How a nanobody meets a plasmid stabilization protein, mutation by mutation

The target, a bacterial plasmid stabilization protein: MNYAFHPEALQEYLDGVSWYAHISPRVAEAFILDAEGAIERILTHPRAWPVLEDDVRRCLLKRFPFAIYYCIEDAAITLYAVMHTSRRPGYWRSRTE

The starting binder, a nanobody: EVQLVESGGGLVQAGESLRLSCAASGSSIRILMMGWYRQPPGKQREGVAAITSGGSKAYAESVKGRFAISKANAKNTVYLQMNSLRPEDTAVYYCKVITSRGDYWGQGTQVTVSS

In silico complex, binder last:
Amino acid sequence: MNYAFHPEALQEYLDGVSWYAHISPRVAEAFILDAEGAIERILTHPRAWPVLEDDVRRCLLKRFPFAIYYCIEDAAITLYAVMHTSRRPGYWRSRTE
Amino acid sequence: EVQLVESGGGLVQAGESLRLSCAASGSSIRILMMGWYRQPPGKQREGVAAITSGGSKAYAESVKGRFAISKANAKNTVYLQMNSLRPEDTAVYYCKVITSRGDYWGQGTQVTVSS
Repeated sequence: MNYAFHPEALQEYLDGVSWYAHISPRVAEAFILDAEGAIERILTHPRAWPVLEDDVRRCLLKRFPFAIYYCIEDAAITLYAVMHTSRRPGYWRSRTE
Repeated sequence: EVQLVESGGGLVQAGESLRLSCAASGSSIRILMMGWYRQPPGKQREGVAAITSGGSKAYAESVKGRFAISKANAKNTVYLQMNSLRPEDTAVYYCKVITSRGDYWGQGTQVTVSS
């Protein structure tokens, strides 16, 4: 199944990598692997997580306090946010427009 | 200190292609991720594409299928092949490199796509 990031979600992913790289390169590598694993789970089982609103679904990372918000459109998946779980949900709603 | 130099920008017509390159020079530093951002006129900078040290690639939806990111590890260089260019792709393109010591940005290269 094909996928892409909303541009702001890609920026959030890169910002997360940068933040953990400042702590240590090993932590940043673990974050990258955790995010890649979450994306793989989404691509493999895109309907495994319930719809939250407006066809948006959420997959939590396993080791890091982040969630990936996504939609399924036809045969493609768009990742709308790579969000730290302490943030208020819903800030990404305009991205689905 | 790491220095980034972008090249390959310019003025092209819609439907044409460009290849951007970004060469990182400086002391031996662990590079975790390399990528491209762009800033369209009057808009905020946005992510375009990224490639991890392990070779995994990420793309913004607006460029997926048209742009291809790649890297040459021996040269610490990342490339962005931009095909089927549109006027909406007009922007200053910035290379970014995420390292264990911080983030580094290139100077930016102008890409202008005329209709």

Residues are numbered straight along each chain. Nobody has made or tested any of these binders; structures and binding effects alike are computed.

Where does the nanobody sit? Mostly on target helices, where Leu14, Val17, Pro25 and Ile32 offer a nonpolar surface and Glu29 and Glu36 add negative charge. One edge meets a strand, Tyr3 to Phe5. In the starting binder, Arg30 in CDR1 forms a salt bridge with target Glu29, Ile98 in CDR3 rests on Val17 and Ser18, and CDR2 lies near Phe5, Leu14 and Glu36. Each round changes the baseline, the best design so far.

If Met33Ile/Ser56Val/Ser100Asn went into the binder, would the complex with the target be more or less stable? Less stable, by prediction. In CDR1, Ile33 keeps Met33's contacts with Leu14, Val17 and Ile32 but loses Tyr13. In CDR2, Val56 touches Glu36 without Ser56's hydrogen bond. In CDR3, Asn100 still meets Pro25. These losses are modest and the mutations came together, so the cause stays open. The baseline stands.

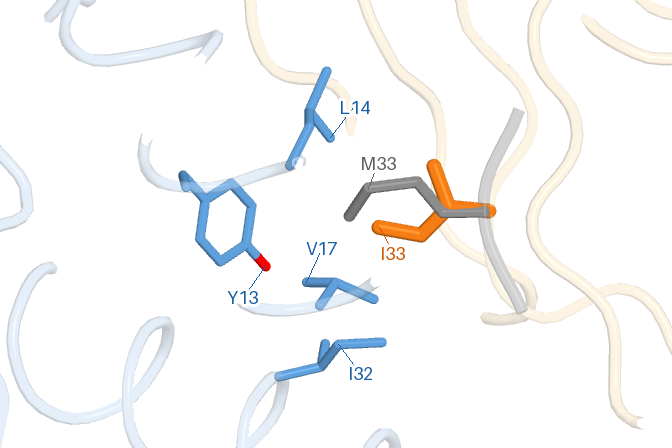
Met33Ile, with target residues Tyr13, Leu14, Val17 and Ile32 in blue, the old side chain gray and the new one orange. Dashes in these pictures mark polar contacts in a single prediction; a bond that most other predictions lack is treated as absent in the text.

Hey, Arg30Trp/Thr52Ile/Tyr59Trp/Ser100Ile: good idea or bad idea for binding? Bad idea; predicted binding drops. Trp30 touches Pro25 but gives up Arg30's salt bridge with Glu29, a likely cost because Trp carries no charge. Ile52 adds Tyr13 to Ile32, Trp59 keeps the backbone hydrogen bond with Phe5, and Ile100 stays on Pro25. Nearby, Leu32 loses Pro25, and Met33 loses Tyr13 and Val17. The baseline is unchanged.

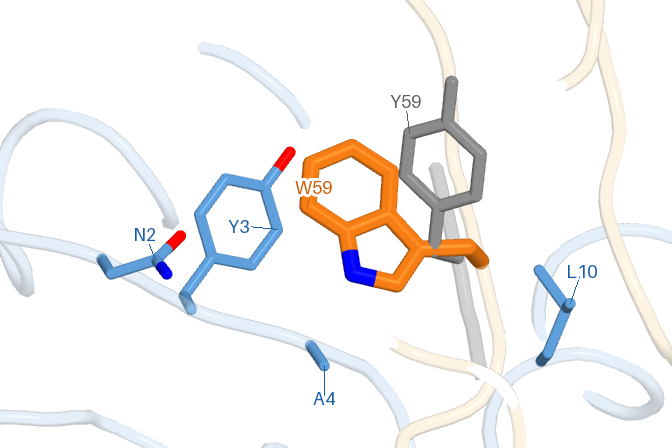
Tyr59Trp, with target residues Asn2, Tyr3, Ala4 and Leu10.

Would Ser56Tyr/Ala58Met/Ile98Thr/Asp103Gln be considered an affinity-maturing change? No, it is predicted to erode affinity. Yet there are gains: Tyr56 hydrogen-bonds to Tyr3, Met58 adds Tyr13 to Phe5, and Gln103 keeps a hydrogen bond to Ser18. The weak spot may be Thr98, smaller and more polar than Ile98, which now only grazes Val17, Ser18 and Ala21. None of the four is carried forward.

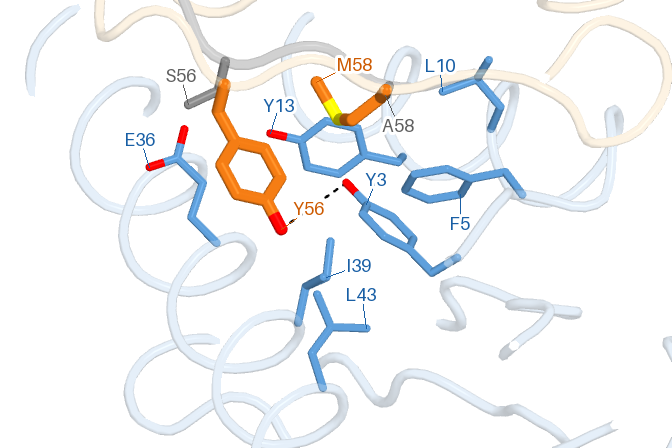
Ser56Tyr and Ala58Met, with target residues including Tyr3, Phe5, Tyr13 and Glu36.

True or false: the Leu32Ile variant binds the target less tightly than the baseline does. False; it is predicted to bind more tightly. This CDR1 residue touches Pro25 and Glu29 as Leu, but only Pro25 as Ile. The contact list shrinks while the prediction improves, so contacts don't explain this one. Ile32 joins the baseline.

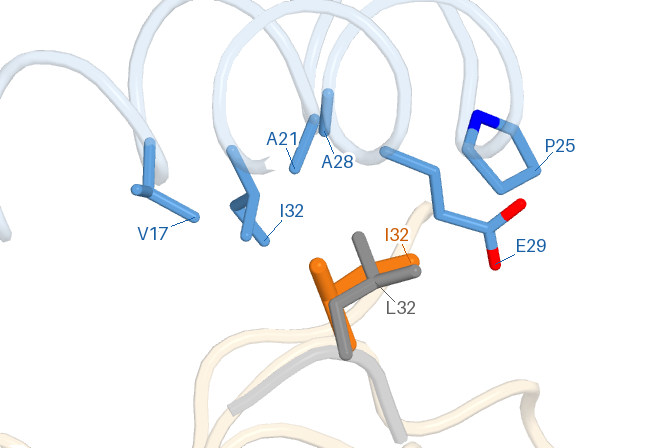
Leu32Ile, with target residues including Pro25, Ala28, Glu29 and Ile32.

Verdict on Ser56Val/Ala58Met/Thr99Ser? Beneficial, according to the prediction. Val56 again swaps a hydrogen bond to Glu36 for simple contact. Met58, in CDR2, keeps Phe5 and reaches Tyr13, while Ser99, in CDR3, sits loosely by Ala21 just as Thr99 did. Met58's longer nonpolar side chain is a plausible source of the gain, though nothing here isolates it. All three mutations enter the baseline.

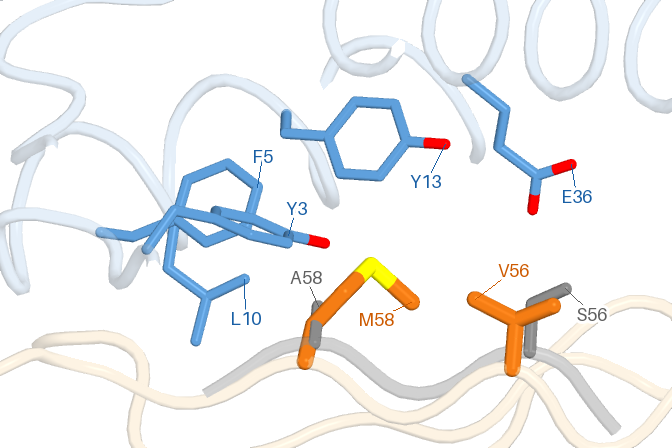
Ala58Met and Ser56Val, with target residues including Phe5, Leu10, Tyr13 and Glu36.

Is the Lys57Ala variant predicted to bind the target more strongly? No, it appears comparable. Lys57 is at the edge of CDR2, only loosely near Tyr3, and Ala57 is no closer. With so little contact to lose, a small effect makes sense. Around it, Met58 picks up Leu10 and Met33 lets go of Val17. Lys57 stays in the baseline.

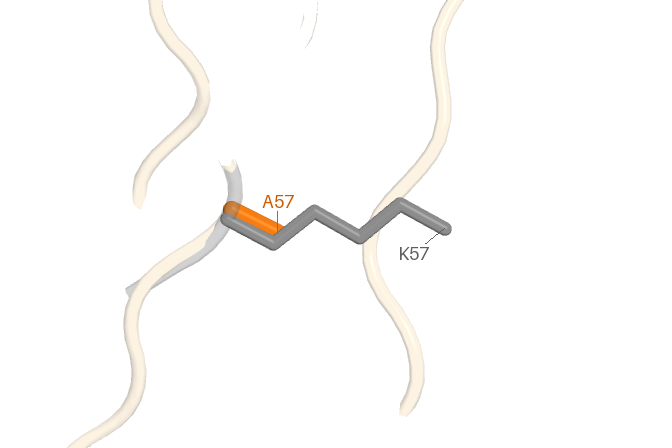
Lys57Ala, with no target residue close enough to be drawn.

If Arg30Ser/Ile32Phe/Ser100Asn went into the binder, would the complex be more or less stable? Much less stable, the model predicts. Phe32 touches more than Ile32 did, adding Ala21 and Glu29 to Pro25 and Ala28. But Ser30 has no steady contact where Arg30 paired with Glu29, and Asn100 loosens its hold on Pro25. Hydrogen bonds from Gly47 to Pro7 and from Lys96 to Ser18 also vanish. The lost charge pair is a likely contributor, not a proven one. The baseline stands.

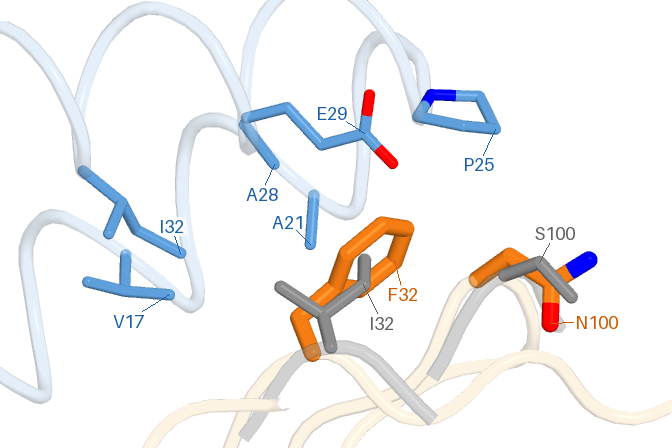
Ile32Phe and Ser100Asn, with target residues including Ala21, Pro25, Ala28 and Glu29.

Hey, Ala50Tyr: good idea or bad idea for binding? Bad idea; predicted binding drops sharply. Ala50 lies in CDR2 against Leu14, and Tyr50 touches that same residue. New hydrogen bonds even appear, Tyr37 to Gln11 and Asp103 to His22. Against that, Ile32 loses Ala28, and the Gly47 and Lys96 hydrogen bonds go. Tyr is far bulkier than Ala, so crowding is a fair inference. Ala50 remains.

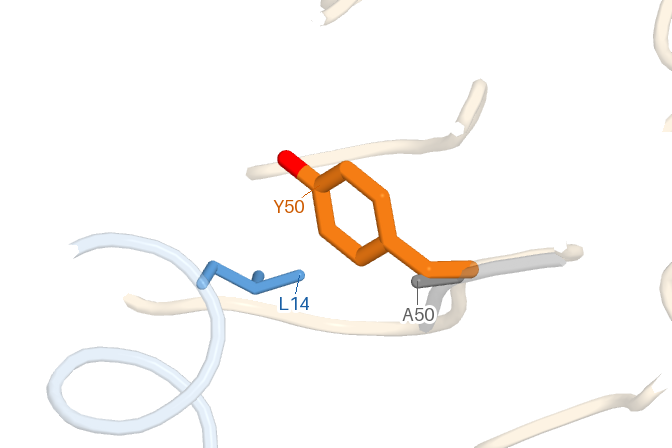
Ala50Tyr, with target residue Leu14.

Would Ile98Phe be considered affinity-maturing? No, it is predicted to erode affinity. Phe98 keeps Val17 and Ser18 and adds Leu14, so this CDR3 position gains contact, while Gly47 loses its hydrogen bond with Pro7. Perhaps the larger aromatic ring suits the space less well than Ile. More contact, evidently, need not mean a better prediction. Ile98 stays.

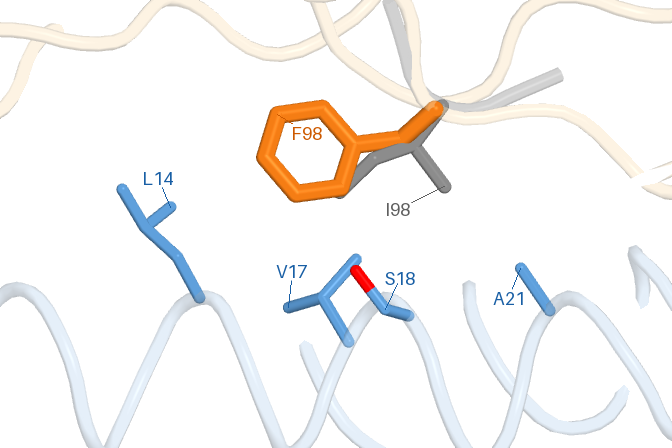
Ile98Phe, with target residues Leu14, Val17, Ser18 and Ala21.

True or false: the Met33Val variant binds the target less tightly than the baseline does. False; predicted binding is roughly equal. Met33 touches Tyr13, Leu14, Val17 and Ile32, whereas the shorter Val33 only skims the last three. Met58 gains Leu10, which may offset some of that loss. The baseline keeps Met33.

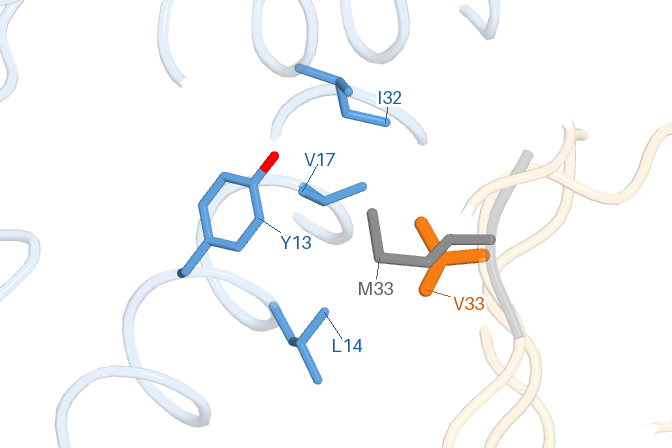
Met33Val on its own, with target residues Tyr13, Leu14, Val17 and Ile32.

Verdict on Ser28Gly/Met33Val/Val56Thr/Ser100Pro? Beneficial, by prediction. Position 28, in CDR1, has no steady target contact before or after. Val33 again touches lightly, Pro100 stays on Pro25, and Met58 gains Leu10. Thr56 touches Glu36 and hydrogen-bonds to it, which Val56 could not do; that polar match may help. Some contacts are lost too, including the Gly47 and Lys96 hydrogen bonds. Met33Val was neutral alone, but the other three are not separated. All four join the baseline.

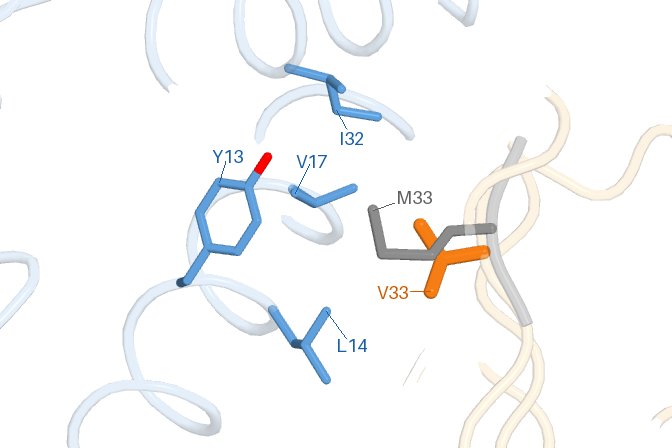
Met33Val within the four-mutation variant, with target residues Tyr13, Leu14, Val17 and Ile32.

Is the Thr56Arg/Ser99Arg/Asp103Asn variant predicted to bind more strongly? No, it appears to bind far more weakly. Arg56 does gain a salt bridge with Glu36, in place of Thr56's hydrogen bond. In CDR3, however, Arg99 no longer comes near His22, and Asn103 keeps Ser18 but loses Asp103's hydrogen bond to His22. Removing the negative charge at 103 may hurt, though the three changes cannot be untangled. The baseline holds.

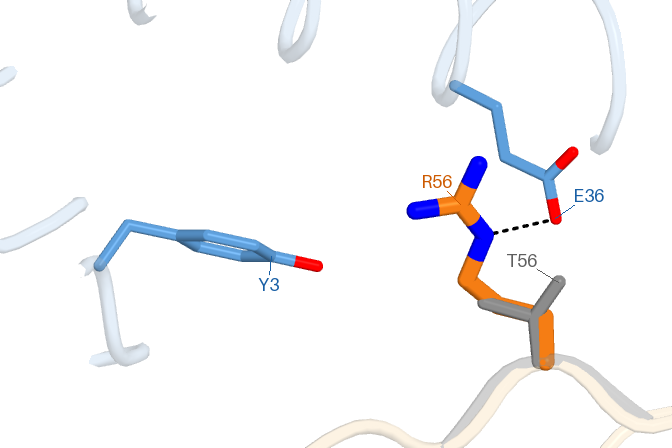
Thr56Arg, with target residues Tyr3 and Glu36.

If Ile98Lys went into the binder, would the complex be more or less stable? Much less stable, as predicted. Ile98 rests on Leu14, Val17 and Ser18; the model cannot place Lys98 with confidence. A charged side chain is probably a poor match for so nonpolar a neighborhood. Ile98 stays.

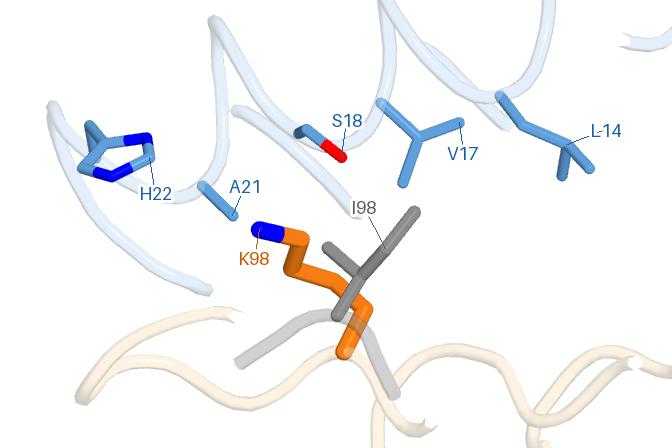
Ile98Lys, with target residues including Leu14, Val17, Ser18 and His22.

Hey, Arg30Ser/Ile32Leu/Thr56Val/Pro100Asn: good idea or bad idea? Bad idea; binding is predicted to drop. Ser30 loses the salt bridge with Glu29, and Val56 loses the hydrogen bond to Glu36. Leu32 trades Pro25 for Glu29, while Asn100 keeps Pro25. Lys96 regains its hydrogen bond to Ser18, but Met58 loses Leu10 and Ile98 loses Leu14. Two polar links to acidic residues disappear together, a plausible joint cause. Nothing is carried forward.

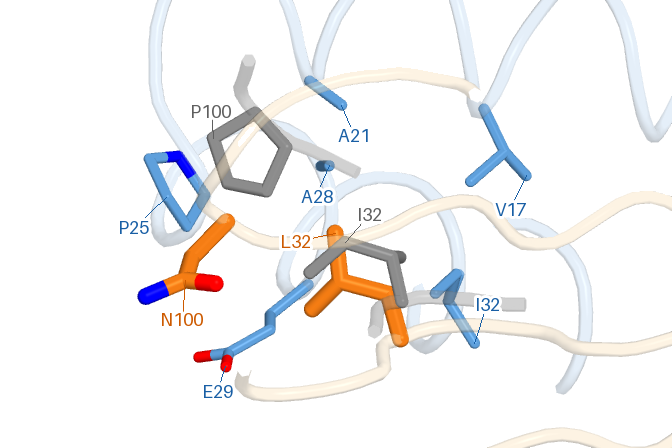
Ile32Leu and Pro100Asn, with target residues including Pro25, Ala28, Glu29 and Ile32.

Would Gly102Ala be considered affinity-maturing? No, predicted affinity stays flat. Gly102, in CDR3, lies loosely beside His22, and so does Ala102. One small nonpolar residue replaces another, and little changes. The baseline keeps Gly102.

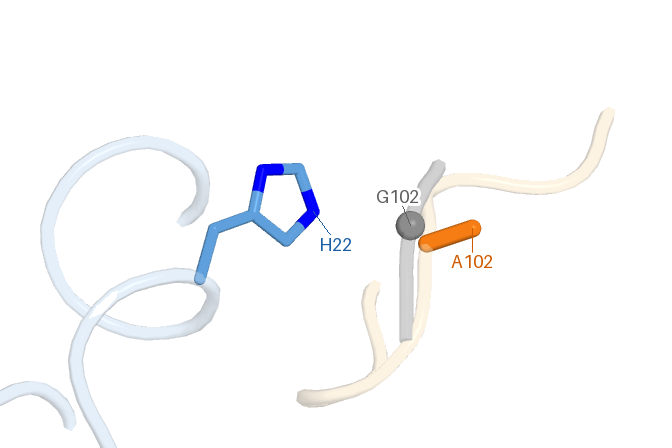
Gly102Ala, with target residue His22.

True or false: the Ala50Asn/Thr56His/Met58Ala/Gly102Met variant binds less tightly than the baseline does. True, it is predicted to bind much less tightly. His56 retains both contact and hydrogen bond with Glu36, Asn50 still touches Leu14, and Met102 stays loosely near His22. Ala58, though, keeps only Phe5, losing Leu10 and Tyr13. That lost nonpolar contact is a likely factor, alongside a polar Asn against Leu14. The baseline is unchanged.

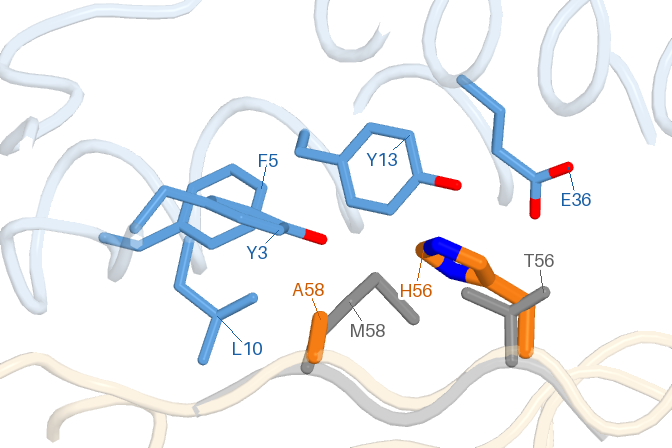
Met58Ala and Thr56His, with target residues including Phe5, Leu10, Tyr13 and Glu36.

Verdict on Val33Arg/Tyr59Trp/Gly102Ser/Asp103Lys? Strongly detrimental, by prediction. None of the four new side chains gets a reliable position. Before, Val33 skimmed Leu14, Val17 and Ile32, Tyr59 shared a backbone hydrogen bond with Phe5, and Asp103 hydrogen-bonded to Ser18 and His22. Arg33 brings charge to nonpolar neighbors, and Lys103 reverses a charge; either could contribute. The baseline stands.

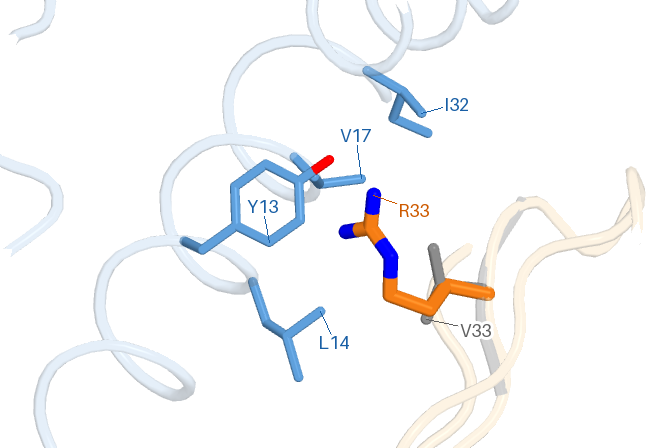
Val33Arg, laid onto the earlier design's pose, with target residues Tyr13, Leu14, Val17 and Ile32.

Is the Ile98Arg variant predicted to bind the target more strongly? No, it appears to bind far more weakly. Ile98's contacts with Leu14, Val17 and Ser18 give way to an Arg the model cannot place reliably. As with Lys, charge seems ill suited to this nonpolar patch. Ile98 remains.

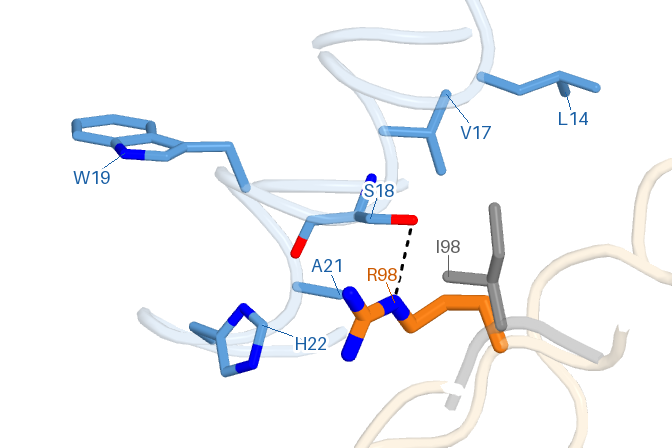
Ile98Arg, with target residues including Leu14, Val17, Ser18 and His22.

So which design comes out best? The one that took on Ser28Gly/Met33Val/Val56Thr/Ser100Pro, on top of Ile32, Met58 and Ser99. It is predicted to bind far more strongly than the starting binder.

The best design: EVQLVESGGGLVQAGESLRLSCAASGSGIRIIVMGWYRQPPGKQREGVAAITSGGTKMYAESVKGRFAISKANAKNTVYLQMNSLRPEDTAVYYCKVISPRGDYWGQGTQVTVSS

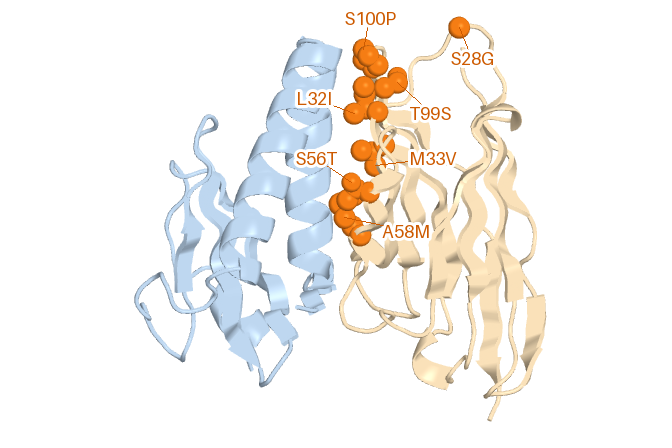
The whole final complex, target pale blue and binder pale orange, with the side chains that differ from the start as orange spheres.

What, then, does this target want from a binder? The predictions favor Ile at 98, against Leu14, Val17 and Ser18: Phe, Lys and Arg each do worse there alone, the charged pair by far. They favor a small residue at 50, where Tyr alone is costly. At 32, Ile beats Leu in a direct swap.

Other lessons are less certain, because mutations came together. Arg30 suits Glu29, and every variant without it is predicted to be worse. Asp103, facing Ser18 and His22, also loses out whenever it is replaced. Met58 offers nonpolar reach to Phe5, Leu10 and Tyr13, and appears in both a better and a worse combination. Thr56 suits Glu36, though Val56 was tolerated in one improved design, and Arg56's salt bridge did not rescue its variant.

Position 33 accepts Met or Val, while 57 and 102 tolerate Ala. Above all, avoid putting charge against the nonpolar helix surface, and don't assume that more contacts mean better binding.